Editing a minibinder against a Chromobacterium lysozyme inhibitor domain

The binder covers a face of the target built from β-strands and their neighbouring loops, where exposed aromatic rings lie among small polar and acidic side chains. The target is a C-type lysozyme inhibitor domain-containing protein from Chromobacterium, and the sequence used may be just one domain of it. The binder is a helical minibinder of 66 residues that meets this face mainly with its third helix.

Target sequence: MKNKLLLPLALLPVLAWADCGAGAKTVFACTTKAGKKVELCDAGKTIRYAFGKPGAPEIALSVERKRASTGQWTGVGSPSYTVNVPNGDTVYTVFWGVDRNVESLPVEAGVHVYVKEKWAATVYCSGKKPILQEMEDIKLPAEVI

Starting binder sequence: MIEEELKAFLEQVDTFTDDKVKKMKKLKKEARKRRQFVIFNSIMAKLYKKFKDDPDFKKFLKKVEE

Predicted structure:
């Protein structure tokens, strides 16, 4: 007789796109309208940013924590948070905010790309897919505008 | 992209006139329309840090939030 332990593995709905791995905390993750993944990980000494197809990123960055920065706004009814990840002349600004002054509670989330301090592109998270954000009160240098 | 307009406004603000309230309200409305209110909030956070102890700024902010 085979010794079968049929463990009913409770399928914890692992947030499939919250995959920063052991030793890092996912602080932002979303799927874009084009079906690509945005990931931002806090690995302690480094901040990691990745963008692209799952498992095959087009962009993968790891920067020292002190080189990243954060924007924090908790003004009346419309909190928003950013993390800026530099790479040479380019900055990737991961952003999330909710407008609590509008009944539908619209969320704005994605990545702004700046090249030599000029806006170059924006990639928005899909409104149809889950968005994970834990950028509130992240301990990083305050962003400079 | 409203960011350039907001940065230009930030560089030029030295008094908090009614004309500046109107301009900021217009930019706030446009930011919501264009899905750019997080950029608007980032600029407001900078103004707040610079002017949080200025009673004219407190009045300005209240008018803009109306």
């Amino acid at each position: 007789m085979k010794n079968k332990l049929l463990l009913p593995l409770a399928l914890l709905p692992v947030l499939a796109w919250a995959d920063c791995g052991a030793g890092a905390k996912t602080v932002f993750a979303c799927t874009t309208k084009a079906g690509k993944k945005v990931e931002l990980c806090d690995a302690g000494k480094t901040i990691r940013y990745a963008f692209g197809k799952p498992g095959a990123p087009e962009i993968a960055l790891s920067v020292e924590r002190k080189r990243a920065s954060t924007g924090q706004w908790t003004g009346v009814g419309s909190p928003s948070y950013t993390v800026n990840v530099p790479n040479g002349d380019t900055v990737y600004t991961v952003f999330w905010g909710v407008d609590r002054n509008v009944e539908s509670l619209p969320v704005e989330a994605g990545v702004h790309v700046y090249v030599k301090e000029k806006w170059a592109a924006t990639v928005y998270c899909s409104g149809k897919k889950p968005i994970l954000q834990e950028m509130e009160d992240i301990k990083l240098p305050a962003e400079v505008i | 992209m409203i960011e350039e307009e907001l940065k230009a406004f930030l560089e030029q603000v030295d008094t908090f006139t009614d004309d500046k309230v109107k301009k900021m309200k217009k930019l706030k409305k446009e930011a919501r329309k264009r899905r750019q209110f997080v950029i608007f909030n980032s600029i407001m956070a900078k103004l707040y840090k610079k002017f949080k102890d200025d009673p004219d700024f407190k009045k300005f902010l209240k008018k803009v939030e109306e």

Every structure and binding change here is a model's prediction, not an experimental observation. All edits are to the binder. Each candidate is built from and compared with the reference, the best design so far, which at first is the starting binder.

Candidate 1. M1Q + Q36A + A45V: predicted binding is much weaker. In the reference, binder Met1 lies against target Trp119, the backbone of Gln36 hydrogen-bonds to target Glu108, and Ala45 sits on target Trp73. The model cannot place the edited binder reliably, so its contacts are unknown. A branched valine may crowd the tryptophan, but the effects of the edits cannot be separated.

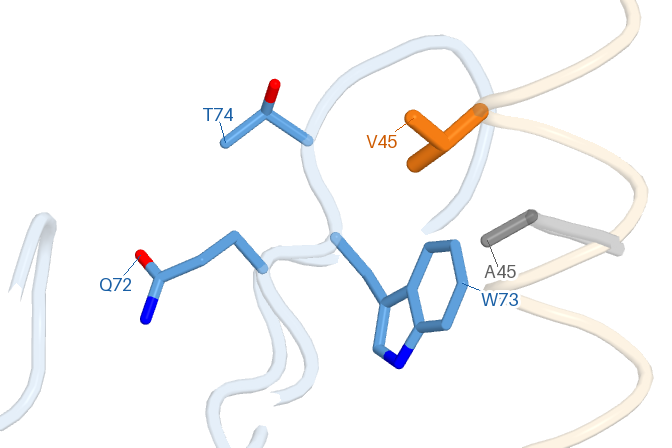
A45V beside target Gln72, Trp73 and Thr74, with the old side chain gray, the new one orange and target residues blue. The close-ups each come from a single predicted structure, whose polar contacts are dashed; only those that persist from model to model count as bonds in the text.

Candidate 2. E3Q + I43V + A45V: predicted affinity falls. Binder Glu3 rests on and hydrogen-bonds to target Tyr114, while Ile43 touches target Ile145. The edits remove the charge from the first, shorten the second and again put valine beside target Trp73. No dependable pose emerges. The recurrence of Val45 makes crowding a reasonable suspicion, though no more than that.

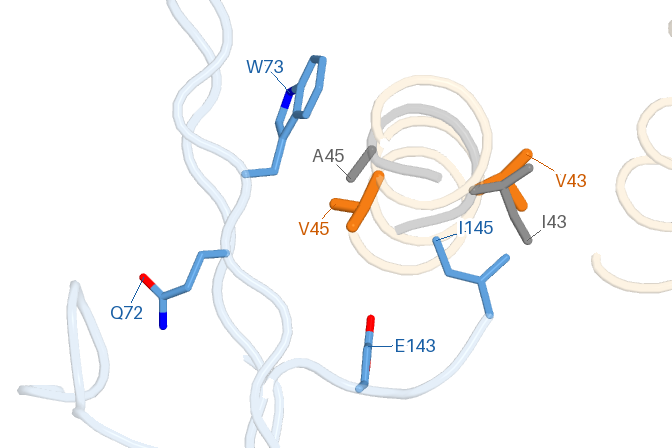
A45V and I43V with target Gln72, Trp73, Glu143 and Ile145.

Candidate 3. R35D + S42G + I43V: the predicted effect is negative. In the loop before the third helix, binder Asp35 keeps the arginine's packing and backbone hydrogen bond with target Tyr124. However, it loses the hydrogen bond to the backbone of target Val107 and brings a negative charge near target Glu108. Gly42 and Val43 make no lasting contact, although binder Tyr48 now reaches target Trp73. Repulsion and lost packing could both contribute.

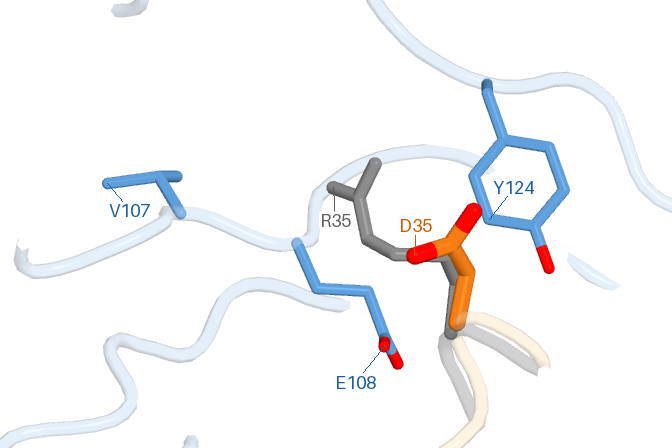
R35D among target Val107, Glu108 and Tyr124.

Candidate 4. R35P: the candidate is far less likely to bind, by the model. The binder loses the arginine that touches target Val107 and Tyr124, and its position on the target becomes uncertain. Proline restricts the backbone and lacks an amide hydrogen. It probably suits this loop poorly because binder residues 35 to 38 all hydrogen-bond to the target through their main chain.

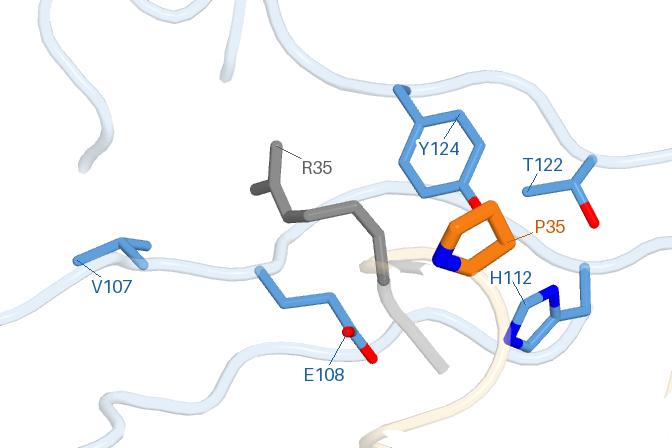
R35P laid onto the reference pose, near target Val107, Glu108, His112 and Tyr124.

Candidate 5. K23L + R35K + S42R: predicted binding is stronger. Binder Ser42 only grazes the target, whereas Arg42 packs against target Thr82 and Ile145, hydrogen-bonds to Asn84 and forms a salt bridge with Glu143. Binder Lys35 holds on to target Tyr124 but gives up the bond to Val107 and sits near the like-charged target Lys33. Binder Leu23 stays off the interface, and Tyr48 gains contact with target Trp73. Arg42 is the likeliest source of the gain, though it is not tested alone here. This candidate becomes the reference.

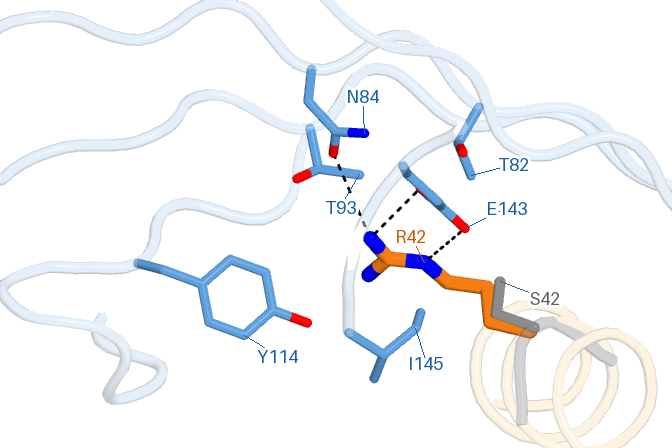
S42R with target Thr82, Asn84, Glu143 and Ile145.

Candidate 6. R34V: predicted affinity is essentially unchanged. At the end of the binder's second helix, arginine and valine alike only brush target Tyr124, so the long charged side chain appears to add little. Binder Arg32 picks up packing against target Val102 without evident benefit. The edit is not kept.

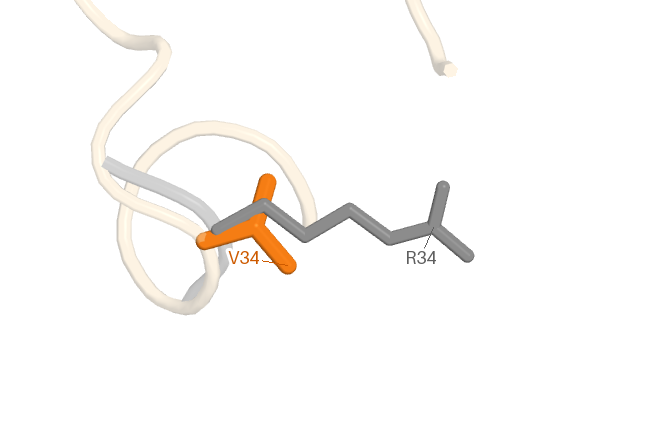
R34V, with no target residue close enough to be drawn.

Candidate 7. M1Q + E11K + R32I + F37H: predicted affinity rises. Binder Gln1 leaves target Trp119, Ile32 gives up the salt bridge to target Asp99, and position 11 remains out of contact. His37 keeps the backbone bond to target Glu108, but its packing narrows from Gly97, Val98, Asp99 and Glu108 to Asp99 alone. Binder Lys46 gains packing on target Glu143, while Arg42 slips off target Ile145. These changes, mostly losses, do not explain the improvement. The whole set passes into the new reference.

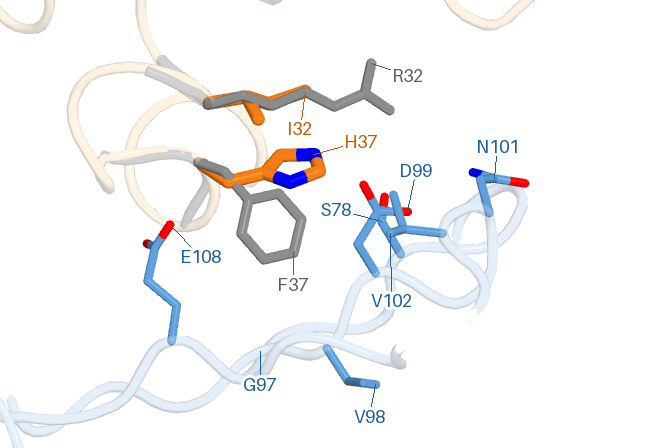
F37H and R32I near target Gly97, Val98, Asp99 and Glu108.

Candidate 8. Q1M + K7L + H37F + K49N: predicted affinity is much lower. Binder Phe37 recovers its broad packing over target Gly97 to Asp99, but Met1 finds no steady partner. Leu7 barely reaches target Ile145, on which the lysine packs, and Asn49 loses a faint contact with target Ala142. Binder Lys46 also loses its packing and hydrogen bond with target Glu143. A looser hold on the target's C-terminal end may outweigh anything the phenyl ring adds.

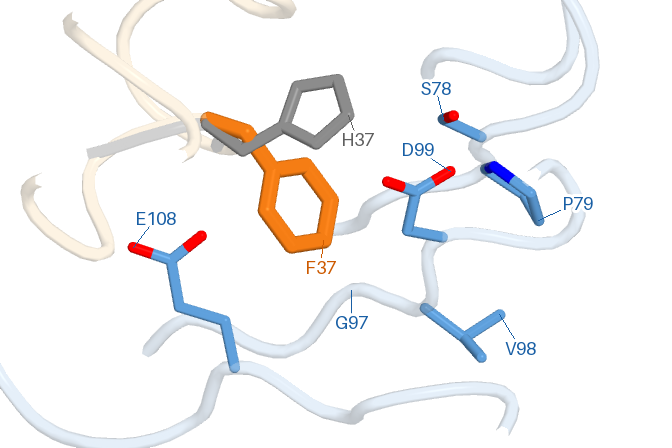
H37F beside target Gly97, Val98, Asp99 and Glu108.

Candidate 9. K46W: predicted binding is much weaker. Binder Lys46, on the third helix, lies along target Glu143 and Ile145 and hydrogen-bonds to the Glu143 backbone. Tryptophan retains only the Ile145 contact, and binder Lys7 loses its own packing on that residue. This acidic end of the target seems better served by a flexible, positively charged hydrogen-bond donor than by a bulky ring.

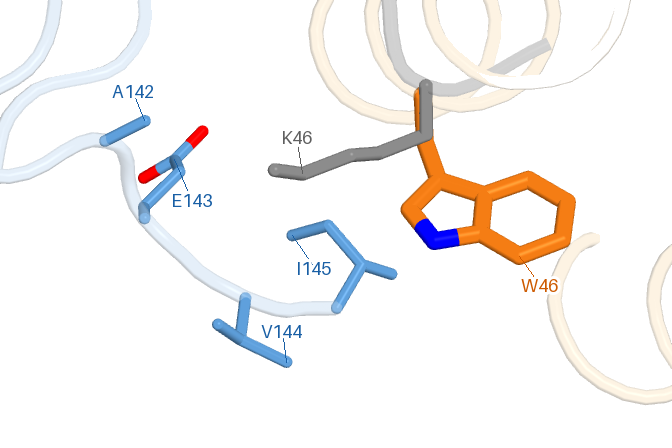
K46W against target Ala142, Glu143, Val144 and Ile145.

Candidate 10. K63E: the predicted effect is positive. Position 63 is on the binder's fourth helix, and neither lysine nor glutamate makes steady contact with the target, so direct interactions do not account for the gain. The charge reversal might steady the lysine-rich binder's own fold. Glu63 is carried forward in the reference.

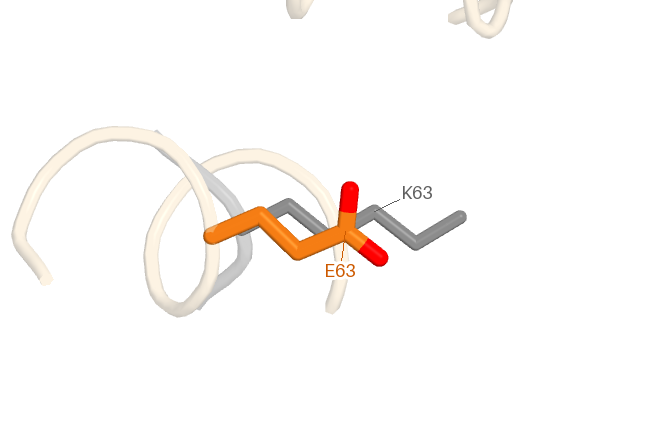
K63E, with no target residue near enough to appear.

Candidate 11. L10F + K35R + M44E + A45L: predicted affinity falls sharply. In the reference, binder Leu10 touches target Ile145, Lys35 rests on target Tyr124, and Met44 and Ala45 both cover target Trp73. The candidate has no trustworthy pose. Arg35 is compatible with docking in the starting binder, so suspicion falls more on the added charge and bulk beside the tryptophan, or on the larger Phe10.

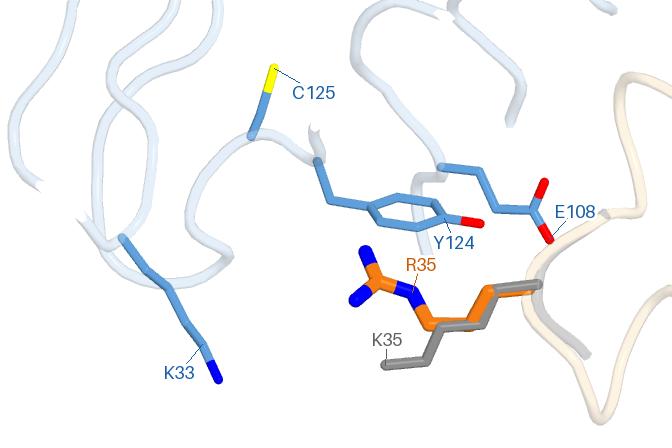
K35R near target Lys33, Glu108, Tyr124 and Cys125.

Candidate 12. V13P + I32R + K35G + H37F: the model rates binding as far less likely. Binder Arg32 restores the salt bridge to target Asp99 and Phe37 its wider packing. Gly35 keeps the backbone bond to target Tyr124 but has no side chain to lay on the ring. Binder Lys7 and Leu10 both leave target Ile145, and Lys46 shifts its hydrogen bond from the backbone of target Glu143 to that of Ile145. Pro13 makes no contact, but could be disturbing the adjacent first helix.

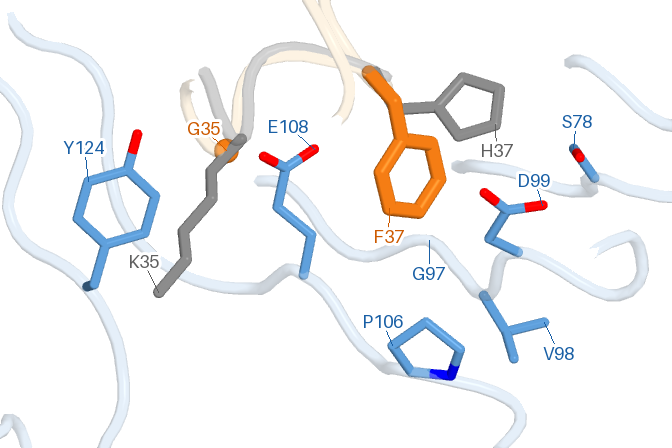
H37F and K35G with target Gly97, Asp99, Glu108 and Tyr124.

Candidate 13. K7Y + L10A + V38A + E65D: predicted binding weakens greatly. Binder Lys7 and Leu10 pack on target Ile145, Glu65 on target Val76, and Val38 on target Ser80, Phe95 and Glu108 at the centre of the site. The model finds no convincing placement after the edits. Alanine could leave a gap over Phe95, but the simultaneous changes around the rim may matter as much.

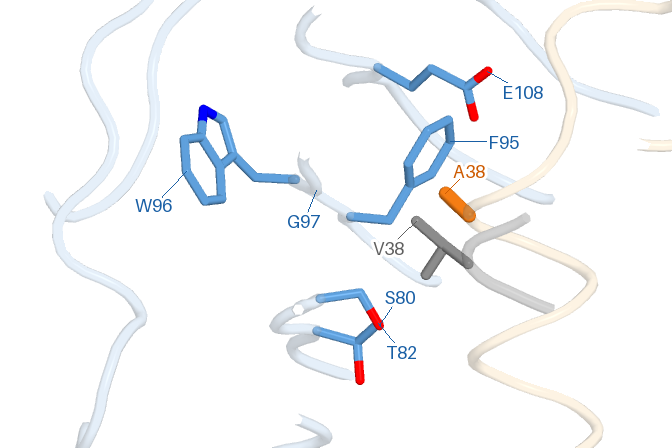
V38A over target Ser80, Thr82, Phe95 and Glu108.

Candidate 14. R34G + I43V + E65Y: predicted affinity is lower. Binder Tyr65 keeps the contact with target Val76 and adds one with Trp73, while positions 34 and 43 remain marginal to the interface. On target Ile145, binder Arg42 gains packing and Lys7 loses it. The contacts offer no clear reason for the decline, though glycine may destabilize the end of the second helix.

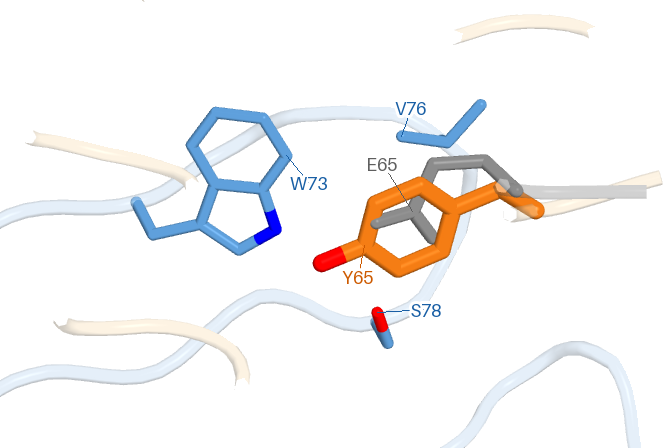
E65Y beside target Trp73, Val76 and Ser78.

Candidate 15. R42K: the predicted effect is strongly negative. Despite keeping the charge, binder Lys42 loses the arginine's interactions with target Thr82, Asn84 and Glu143, and packs on Ile145 instead. Binder Lys7 and Leu10 come away from Ile145, and Lys46 loses its bond to the target Glu143 backbone. Arginine's longer reach and flat guanidinium group, which can donate hydrogen bonds in several directions, probably let it bridge partners that lysine cannot.

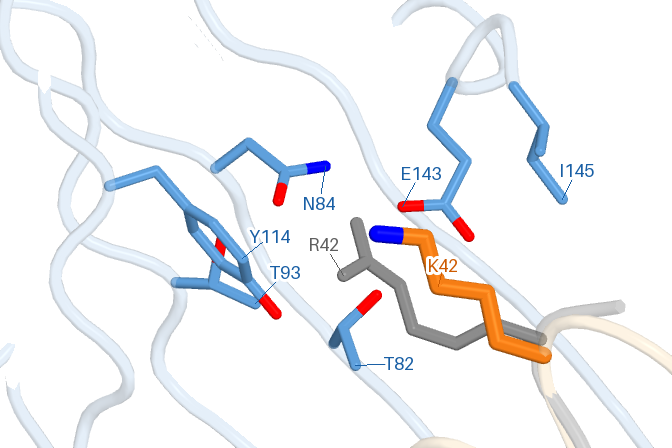
R42K with target Thr82, Asn84, Glu143 and Ile145.

Candidate 16. Q12L + R42K + A45K: predicted binding is again much weaker, and the docking is unresolved. Binder Gln12 has no steady contact to lose. The Arg42 replacement is costly even alone, so the result cannot show whether a long, charged Lys45 against target Trp73 does further harm.

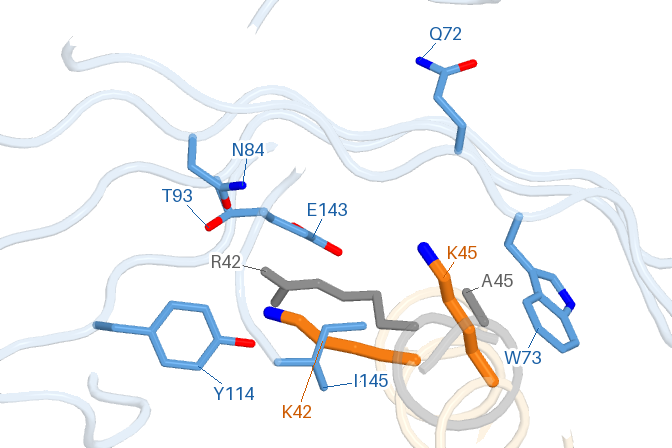
R42K and A45K near target Trp73, Asn84, Glu143 and Ile145.

Candidate 17. K35Y + I39T + N41L: predicted affinity drops steeply. In the reference, binder Lys35 lies on target Tyr124 and Ile39 on target His112. Asn41 packs against target Trp73 while hydrogen-bonding to Ser80 and the Ser78 backbone. Leucine's side chain cannot make those bonds, and threonine offers less nonpolar surface than isoleucine. With no reliable pose, these remain possible causes, as does the bulk of Tyr35.

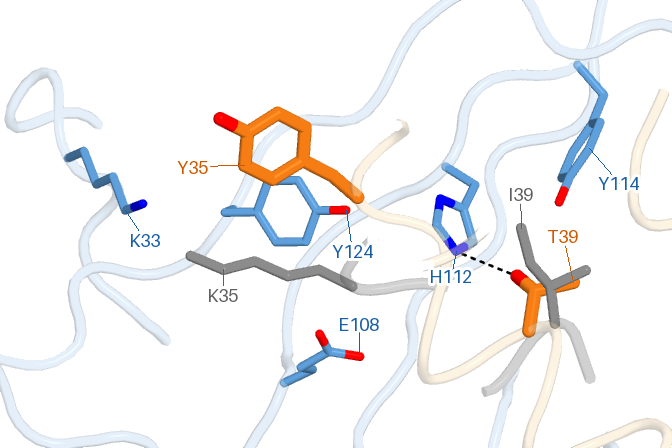
K35Y and I39T among target Glu108, His112, Tyr114 and Tyr124.

Candidate 18. K35G + F51Y + E65L: the candidate is less likely to bind, by the model. Binder Gly35 again keeps only its backbone bond to target Tyr124, Leu65 trades target Val76 for Trp73, and position 51 stays clear of the target. Binder Leu10 loses packing on target Ile145, as does Val38 on target Glu108. A more flexible, less well seated loop would fit both Gly35 candidates, although neither isolates that edit.

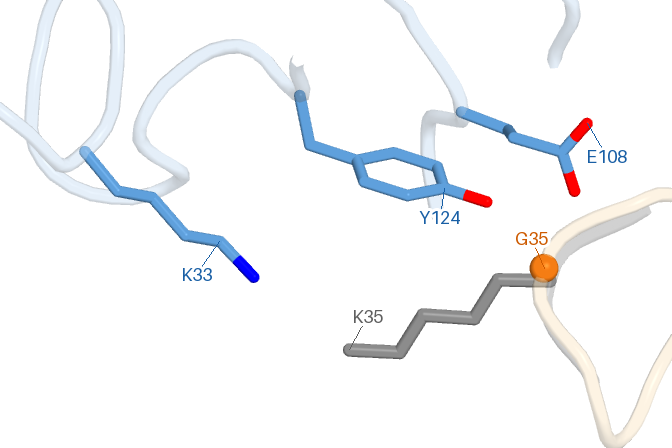
K35G near target Lys33, Glu108 and Tyr124.

Candidate 19. R42E: predicted affinity is far lower. The edit places an acid where binder Arg42 pairs with target Glu143 and hydrogen-bonds to target Asn84, and the model no longer settles on a binding position. Loss of those interactions, compounded by charge repulsion, is the likely explanation.

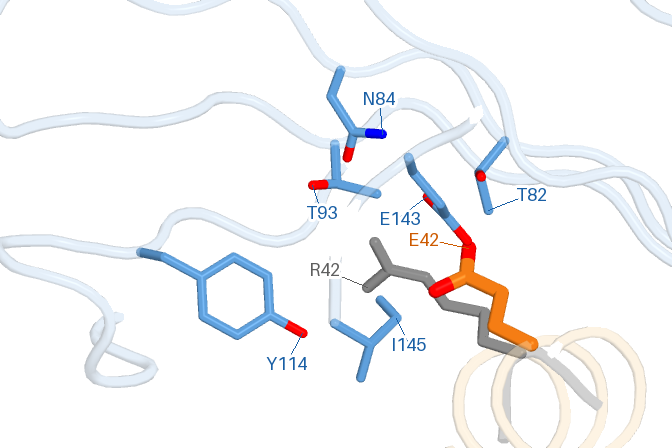
R42E laid onto the reference pose, with target Thr82, Asn84, Glu143 and Ile145.

The best design overall is candidate 10, which carries M1Q + E11K + K23L + R32I + R35K + F37H + S42R + K63E. Its predicted binding is much stronger than that of the starting binder, and the model is confident in its interface.

Final binder sequence: QIEEELKAFLKQVDTFTDDKVKLMKKLKKEAIKRKQHVIFNRIMAKLYKKFKDDPDFKKFLKEVEE

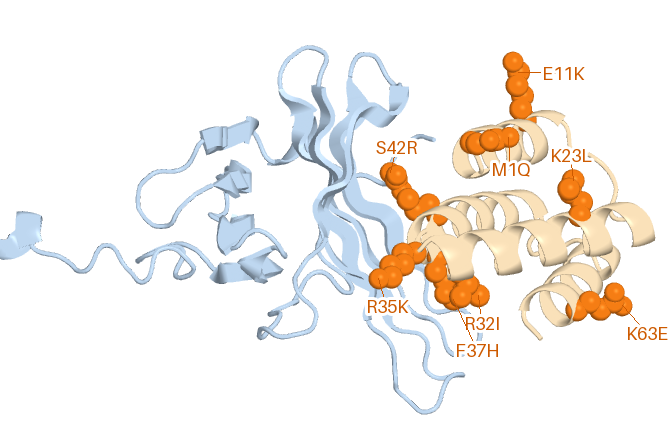
The final complex, with the target pale blue, the binder pale orange and side chains that differ from the start as orange spheres.

The predictions favor a binder that grips the target's C-terminal end with the right positive side chains. The clearest evidence, from single edits, is for arginine at binder position 42, linking target Thr82, Asn84 and Glu143, and lysine at 46, along Glu143 and Ile145. Lysine or glutamate at 42 and tryptophan at 46 are best avoided. Binder Lys7 and Leu10 also pack on target Ile145, contacts that several weaker candidates lose.

The favored design bonds to target Tyr124 and Glu108 through the backbone of binder residues 35 to 38. Position 35 appears to suit a long side chain such as lysine lying on Tyr124; proline is disfavored, and more tentatively so are glycine and aspartate. His37 belongs to the best combination, and both candidates restoring phenylalanine fare poorly, though with other edits alongside.

Support for the remaining positions comes only from contacts and combined edits. It points to nonpolar Val38 and Ile39 on target Phe95 and His112, polar Asn41 at target Ser78 and Ser80, and Glu3 at target Tyr114. Target Trp73 is covered by binder Met44, Tyr48, Leu61 and a small Ala45, and every candidate enlarging that alanine has weaker predicted binding. Extra contacts alone do not ensure higher predicted affinity, and Glu63 shows that a residue away from the interface can raise it.